Designing a minibinder for an arginine-rich site on a CAAX protease

A surface crowded with arginines poses a double problem: each side chain ends in a positive charge that is costly to take out of water, yet it also offers a hydrocarbon stem and a flat face that a partner can cover. The target here, a CAAX protease from Mycobacteriales, presents such a surface at a mostly helical site. All structures and binding effects described here are computed predictions, and none has been measured.

Target sequence: MTTQAPGPWVEQWLSPDRFGSYLRLAGGSRSRALALHEWNTCVNAALLHDFAHLEVGLRNMYNNALHGAHAHGDNHWTDTRSATVLFPQAARTHADLEKARRAAGGPSAPPGKIMAELTFGFWVLMTSSRNAPLIWQPHLQDAFSTGSNRQQIHSGLDELRKLRNRVAHHEPVNRSELNGSLRRMRRFTNYVAPELTSYLESTSQVPSLLAARP

Starting binder sequence: RRFSLDDIDFERFERFTAEEMAQFWRDHFGGDPNNVDAEREFFIRNGLDPDSPEVIAAMLRLDDIYFKNARR

Predicted starting complex, target first:
Amino acid sequence: MTTQAPGPWVEQWLSPDRFGSYLRLAGGSRSRALALHEWNTCVNAALLHDFAHLEVGLRNMYNNALHGAHAHGDNHWTDTRSATVLFPQAARTHADLEKARRAAGGPSAPPGKIMAELTFGFWVLMTSSRNAPLIWQPHLQDAFSTGSNRQQIHSGLDELRKLRNRVAHHEPVNRSELNGSLRRMRRFTNYVAPELTSYLESTSQVPSLLAARP
Amino acid sequence: RRFSLDDIDFERFERFTAEEMAQFWRDHFGGDPNNVDAEREFFIRNGLDPDSPEVIAAMLRLDDIYFKNARR
Repeated sequence: MTTQAPGPWVEQWLSPDRFGSYLRLAGGSRSRALALHEWNTCVNAALLHDFAHLEVGLRNMYNNALHGAHAHGDNHWTDTRSATVLFPQAARTHADLEKARRAAGGPSAPPGKIMAELTFGFWVLMTSSRNAPLIWQPHLQDAFSTGSNRQQIHSGLDELRKLRNRVAHHEPVNRSELNGSLRRMRRFTNYVAPELTSYLESTSQVPSLLAARP
Repeated sequence: RRFSLDDIDFERFERFTAEEMAQFWRDHFGGDPNNVDAEREFFIRNGLDPDSPEVIAAMLRLDDIYFKNARR
């Protein structure tokens, strides 16, 4: 059995540019550079785990807030024909809902399938200044704690969306960006429920991975 | 004089309302509990590393107090 520095197959796999970035961080050590790549891959997988719990929690928190705002017979707020006040035809939210409905199977799609097709970006969009008069002010602000500032909630969610996109595209995560984003994630799980924050702290692998960075 | 972590009186803050906590952030940590970037800049201006274990632990403890007080 040999323990050797990784050979040129790593550049073939990762590209010279991607591995070169790790090589620079590793002070030229090829073994440490590969370990840093492996570490980043593990961090990204752990972040996807954490985002899955946050996203389900946020989706259901939004659903509860919007269901109370639009409860006409059996119609759900995902039905844009019934929710024209929340989602005017010209609004980006209307277009996103129509896209999600098509992906969920069309006009008869159940609300749960439609919501499952909505991206993290949709939940961020609903906190934007453009959506403040129709969505945030009347329906969403009470789901966040007293004294919450819409612009700061929106900015925090948007930073989490950017991180989620980098993670989903297998991009390296900046350590200083990561600490701030982990704190944001912890705050948003708290808005959902303090028990979700506790559950995430007990199940997340991110803190142990950060402590073990090569 | 520069801010230090010893200026944070956690036991006093446990008696605050959520609004009093938010006001403390407005007066000190860059203006809003949800503005993590401004808070990090505040620590840097005061010669503190926002990624140090002691700063992180202090801020996570303040977050826990804030949410506990908001639920009262």

The binder has 72 residues, so every higher residue number belongs to the target. It meets the site mainly through helices 3 and 4 and the loop spanning D32 to N35. Each design makes one replacement in the best design so far, initially the starting binder, and only improvements are carried forward.

Design 1. Problem: How would binding to the target shift if the binder took on A70→K? Solution: It would likely weaken. In helix 4, A70 only grazes the target's S145, whereas lysine hydrogen-bonds to it. The new bond does not explain the decline, though added positive charge may be unwelcome near so many arginines. A70 stays.

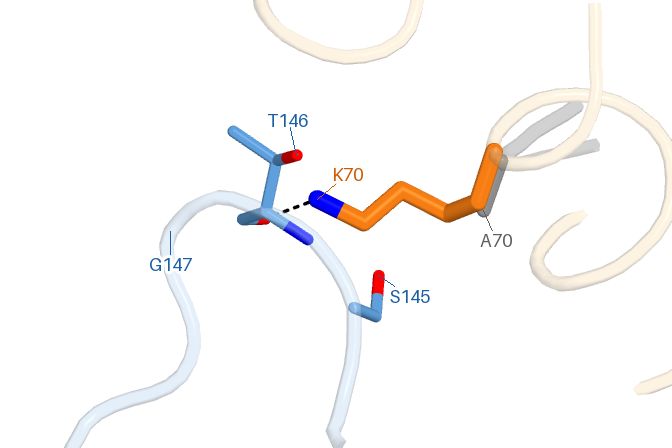
A70→K beside target S145, T146 and G147, with the old side chain in gray, the new one in orange and target residues in blue. The close-ups each come from a single predicted structure, whose polar contacts are dashed; a bond that most other predictions lack is treated as absent in the text.

Design 2. Problem: Is the D63→E variant worth pursuing for binding? Solution: No, it is predicted to bind far worse. D63 in helix 4 forms salt bridges with target R183 and R187. Glutamate keeps the charge but engages only R183. The binder also shifts, parting N34 and N35 from target Q152 and M59 from R183. The extra methylene apparently spoils a fit that depends on length as well as charge.

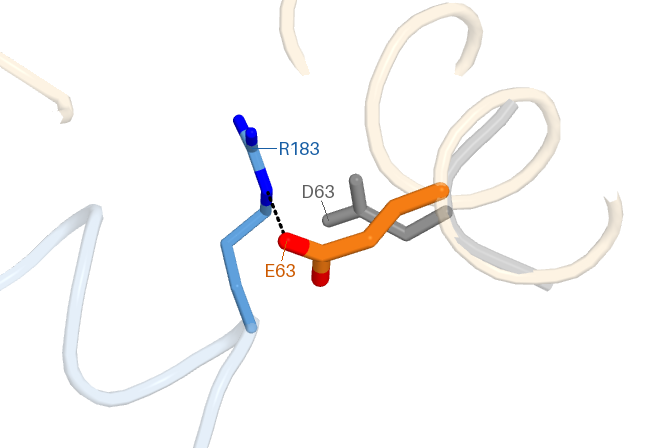
D63→E near target R183, with the old binder laid onto the new pose.

Design 3. Problem: Is the interaction with the target likely to be reinforced by L60→Y? Solution: Yes, it is likely to be greatly reinforced. L60 in helix 4 rests against target R186 alone. Tyrosine lies against both R183 and R186 and adds a backbone hydrogen bond with R186, while binder I56 comes to meet target N179. A flat aromatic ring generally pairs well with arginine, which plausibly accounts for the gain. This becomes the best design so far.

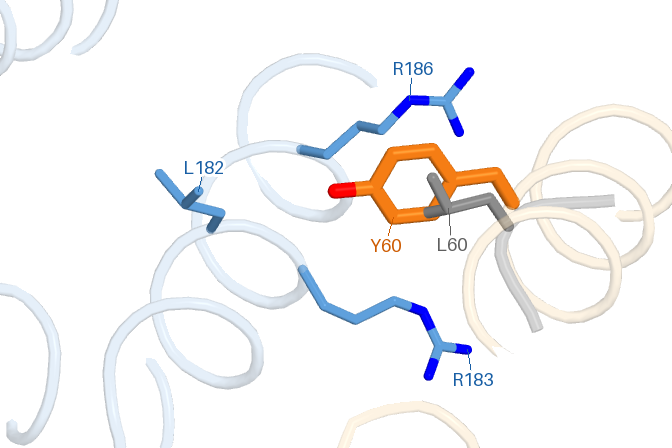
L60→Y with target L182, R183 and R186.

Design 4. Problem: How would binding shift if the binder, now carrying Y60, took on V36→Y? Solution: It would likely weaken sharply. Either side chain at this helix 3 position touches target G180, R183 and R184. Elsewhere, binder D51 gains contact with S176 and P33 stops resting against R187. These small changes hardly explain so large a drop, but the ring may be too bulky for a spot that suits valine.

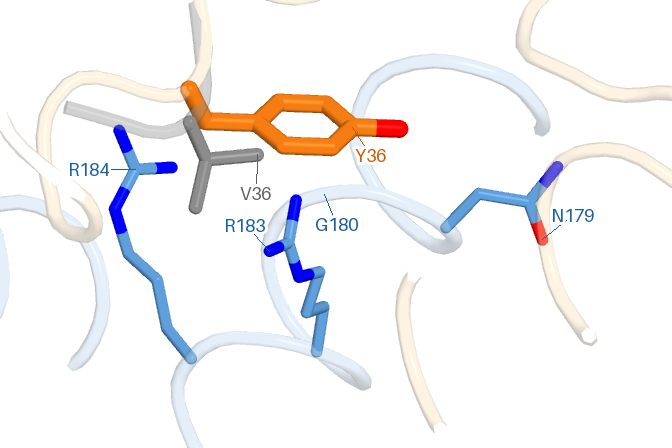
V36→Y with target N179, G180, R183 and R184.

Design 5. Problem: Is the F67→Y variant worth pursuing for binding? Solution: No, its computed binding is far worse. Like F67 in helix 4, tyrosine sits against target R187, N190 and Y191. The losses lie elsewhere: binder N34 gives up its hydrogen bond to R187, N35 its contact with Q152, and D37 its salt bridge to R184. Making room for the hydroxyl, which gains no hydrogen bond to the target, may disturb the wider interface.

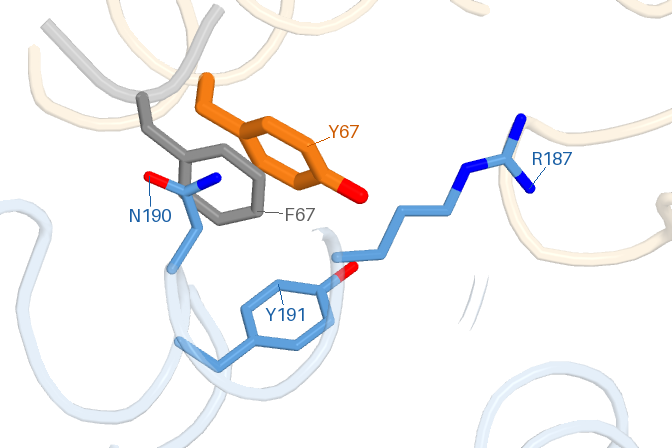
F67→Y with target R187, N190 and Y191.

Design 6. Problem: Is the interaction likely to be reinforced by D32→H? Solution: No, it is likely undermined. D32 in the binder's loop leans on target Q152. Histidine finds no lasting contact, and binder N35 also leaves Q152. The small, acidic aspartate may help hold this loop against the target.

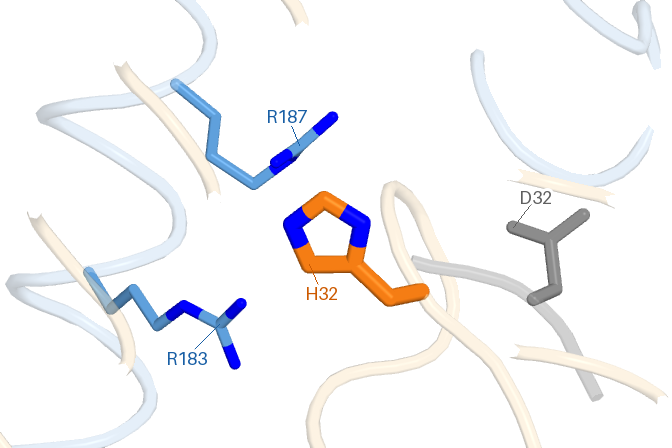
D32→H with target R183 and R187, the old binder laid onto the new pose.

Design 7. Problem: How would binding shift if the binder took on R40→D? Solution: It would probably weaken a great deal. R40 in helix 3 only brushes target S176, N179 and G180, while aspartate forms a salt bridge with R183. Hydrogen bonds also appear from binder D32 to Q152, P50 to R183 and Y66 to T146. However, the loop loses the close fit of D32 and N34 against Q152 and of P33 against R187. The new charge pair may come at the cost of a well-seated loop.

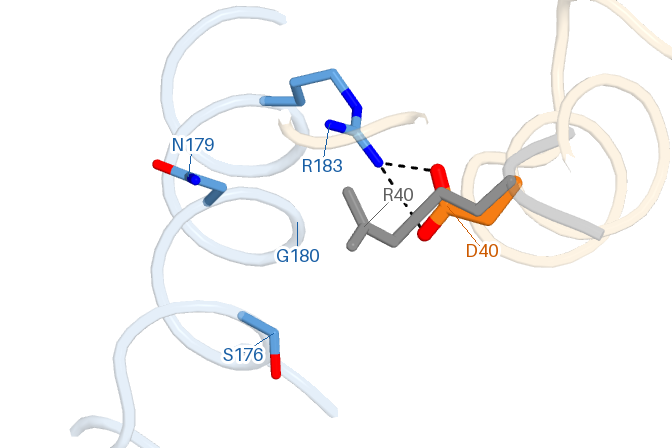
R40→D with target S176, N179, G180 and R183.

Design 8. Problem: Is the F67→T variant worth pursuing for binding? Solution: No, it is expected to bind far worse. The phenyl ring spans target R187, N190 and Y191, but threonine reaches only N190. Binder Y66 moves against R187, while P33, N35 and V36 lose contacts with R187, Q152 and R184, respectively. Together with the tyrosine result, this suggests that position 67 needs a broad nonpolar surface without a polar tip.

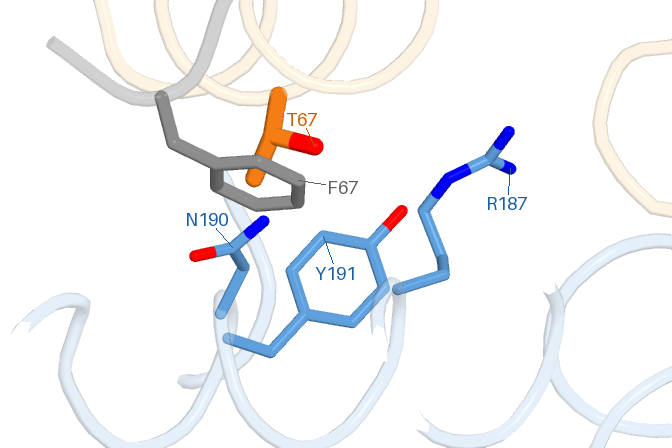
F67→T with target R187, N190 and Y191.

Design 9. Problem: Is the interaction likely to be reinforced by R40→Y? Solution: No, it is likely to be severely undermined. Arginine's light touch on the target gives way to a tyrosine with no stable partner there. Binder N34 gains a backbone hydrogen bond to R187, but D32, P33 and N34 lose the same contacts as with R40→D. Since such different replacements do similar damage, R40 may support the binding geometry indirectly.

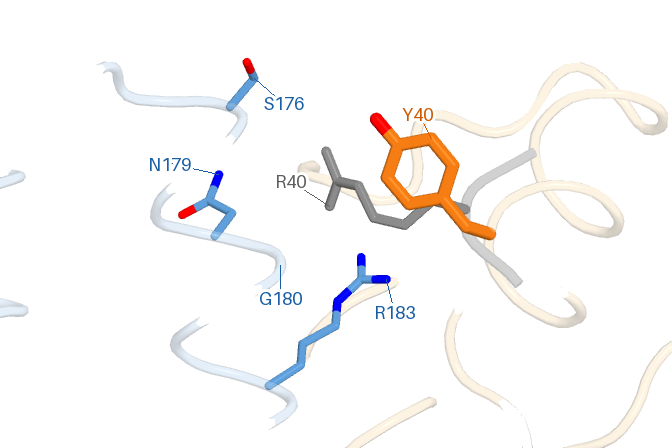
R40→Y with target S176, N179, G180 and R183.

Design 10. Problem: How would binding shift if the binder took on E39→F? Solution: It would likely weaken drastically. E39 in helix 3 forms a salt bridge with target R183, which phenylalanine cannot do. The variant cannot be placed reliably on the target, so its contacts are unknown. Loss of the charge pair is a reasonable suspect, as is the added bulk.

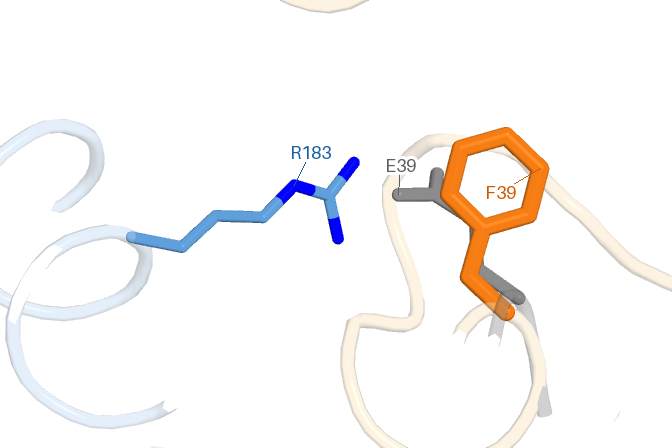
E39→F with target R183.

Design 11. Problem: Is the Y60→K variant worth pursuing for binding? Solution: No, it is predicted to bind far worse. Lysine keeps the contact and backbone hydrogen bond with target R186 and adds a salt bridge to E201, while binder D63 also pairs with R186. But it abandons R183 and brings a positive charge close to R186, and binder I56 and P33 lose contacts too. Repulsion and the missing ring probably outweigh the new salt bridges.

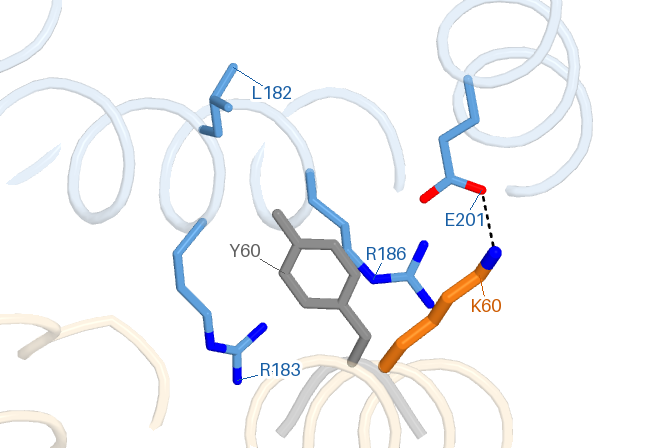
Y60→K with target L182, R183, R186 and E201.

Design 12. Problem: Is the interaction likely to be reinforced by Y60→W? Solution: No, it is likely undermined, though less than by lysine. Tryptophan still lies against target R186, but it lacks tyrosine's backbone hydrogen bond and its contact with R183. Aromatic character alone seems insufficient, and the shape of tyrosine may be what lets it meet both arginines. Y60 stays.

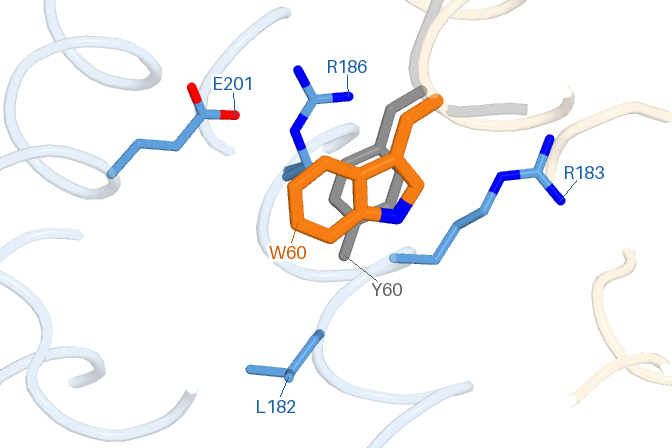
Y60→W with target L182, R183, R186 and E201.

Design 13. Problem: How would binding shift if the binder took on N34→D? Solution: It would probably strengthen. N34 in the loop touches target Q152, R187 and Y191 and hydrogen-bonds to R187 and Y191. Aspartate preserves the interactions with Q152 and Y191 and now meets R187 through a salt bridge. Binder R40 settles against G180, while P33 eases away from R187. The benefit likely comes from adding a complementary charge with almost no change in shape. With D34 alongside Y60, this becomes the best design so far.

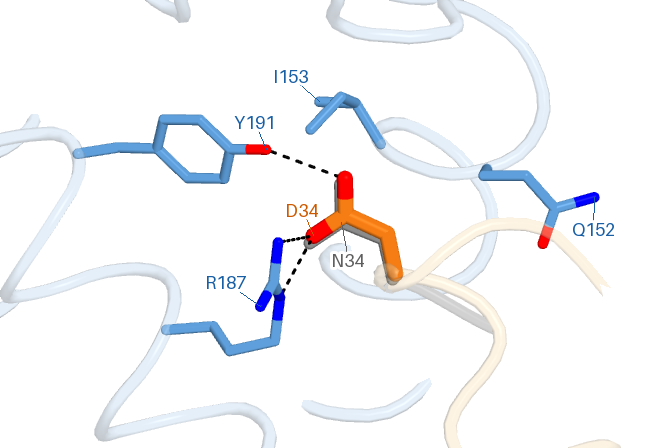
N34→D with target Q152, I153, R187 and Y191.

Design 14. Problem: Is the D63→K variant worth pursuing for binding? Solution: No, its modelled binding is far worse. D63 nestles against target R183 and R187 and pairs with their charges. With lysine, no trustworthy bound arrangement emerges, so new contacts cannot be read. A longer, positive side chain presumably replaces a closely fitted attraction with repulsion.

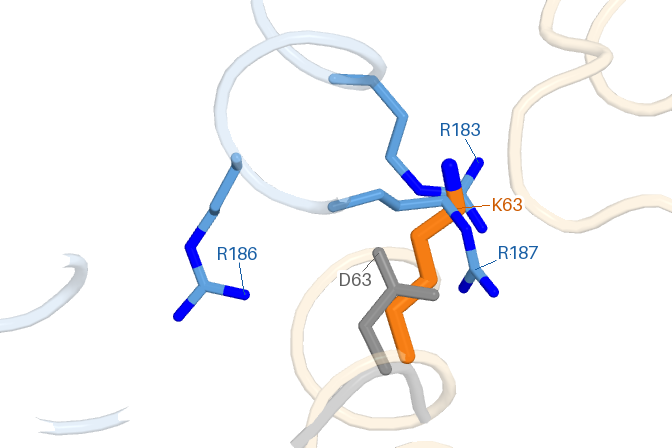
D63→K with target R183, R186 and R187, the variant laid onto the earlier design's pose.

Design 15. Problem: Is the interaction likely to be reinforced by D34→T? Solution: No, it is likely to be greatly undermined. Threonine only skims target Q152, R184 and R187, losing aspartate's salt bridge to R187 and hydrogen bond to Y191. Binder D32 gains a hydrogen bond to Q152, but N35 slips off that residue. A neutral, branched side chain apparently misses partners that both asparagine and aspartate can reach.

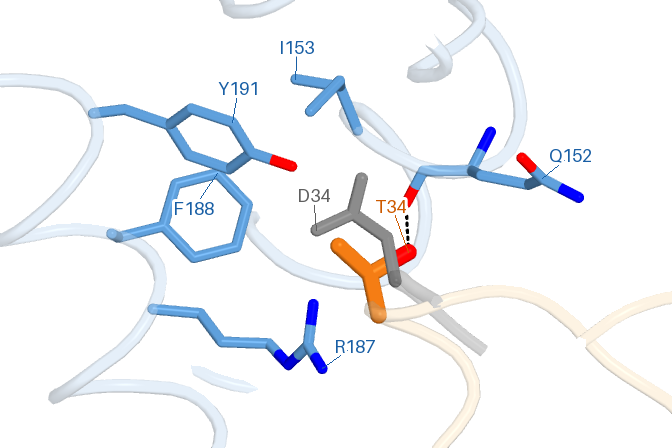
D34→T with target Q152, I153, R187, F188 and Y191.

Design 16. Problem: How would binding shift if the binder took on D37→Y? Solution: It would likely weaken. D37 in helix 3 forms a salt bridge with target R184, whereas tyrosine touches and hydrogen-bonds to target E159. On the same helix, V36 loses contact with R183 and R40 with G180. The new partner seems not to repay the lost charge pair and the looser fit.

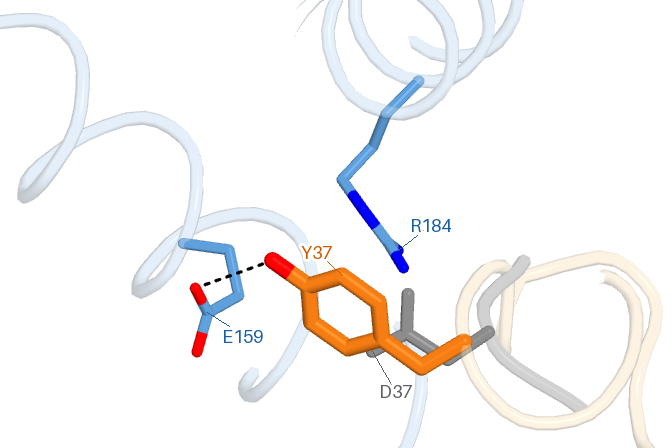
D37→Y with target E159 and R184.

Design 17. Problem: Is the D64→S variant worth pursuing for binding? Solution: No, it is predicted to bind worse. D64 in helix 4 forms a salt bridge with target R186, which serine scarcely reaches. Binder D63 picks up a bridge to R186 but fits less closely against R187, and binder R71 pairs with target E195. These adjustments apparently cannot substitute for an acid at position 64.

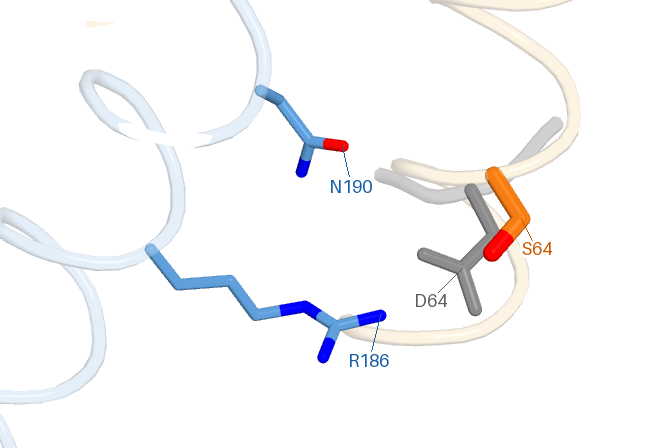
D64→S with target R186 and N190.

The best design overall is design 13, which carries N34→D/L60→Y. It is predicted to bind far better than the starting binder, and its interface is modelled with confidence.

Final binder sequence: RRFSLDDIDFERFERFTAEEMAQFWRDHFGGDPDNVDAEREFFIRNGLDPDSPEVIAAMYRLDDIYFKNARR

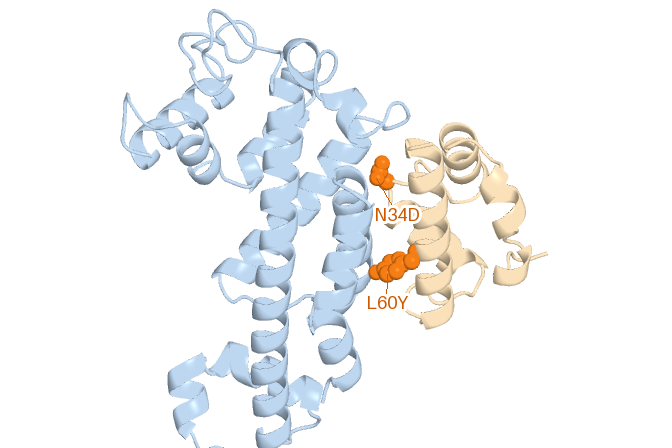
The whole final complex, with the target in pale blue, the binder in pale orange and the side chains changed by N34→D/L60→Y as orange spheres.

The predictions favor a binder that meets the target's arginines with well-placed acids: D34 for R187, D37 for R184, E39 for R183, D63 for both R183 and R187, and D64 for R186. They also favor particular rings on helix 4, with tyrosine at 60 lying across target R183 and R186, and phenylalanine at 67 covering R187, N190 and Y191. Around these, the binder does best with a compact valine at 36, arginine retained at 40, and aspartate at 32 in a loop seated against target Q152.

The predictions disfavor lysine at binder positions 60, 63 and 70, removal of the interface acids, and even close substitutes such as glutamate at 63, tryptophan at 60 or tyrosine at 67. At this site, a new salt bridge or hydrogen bond looks most promising when it leaves the existing fit largely intact.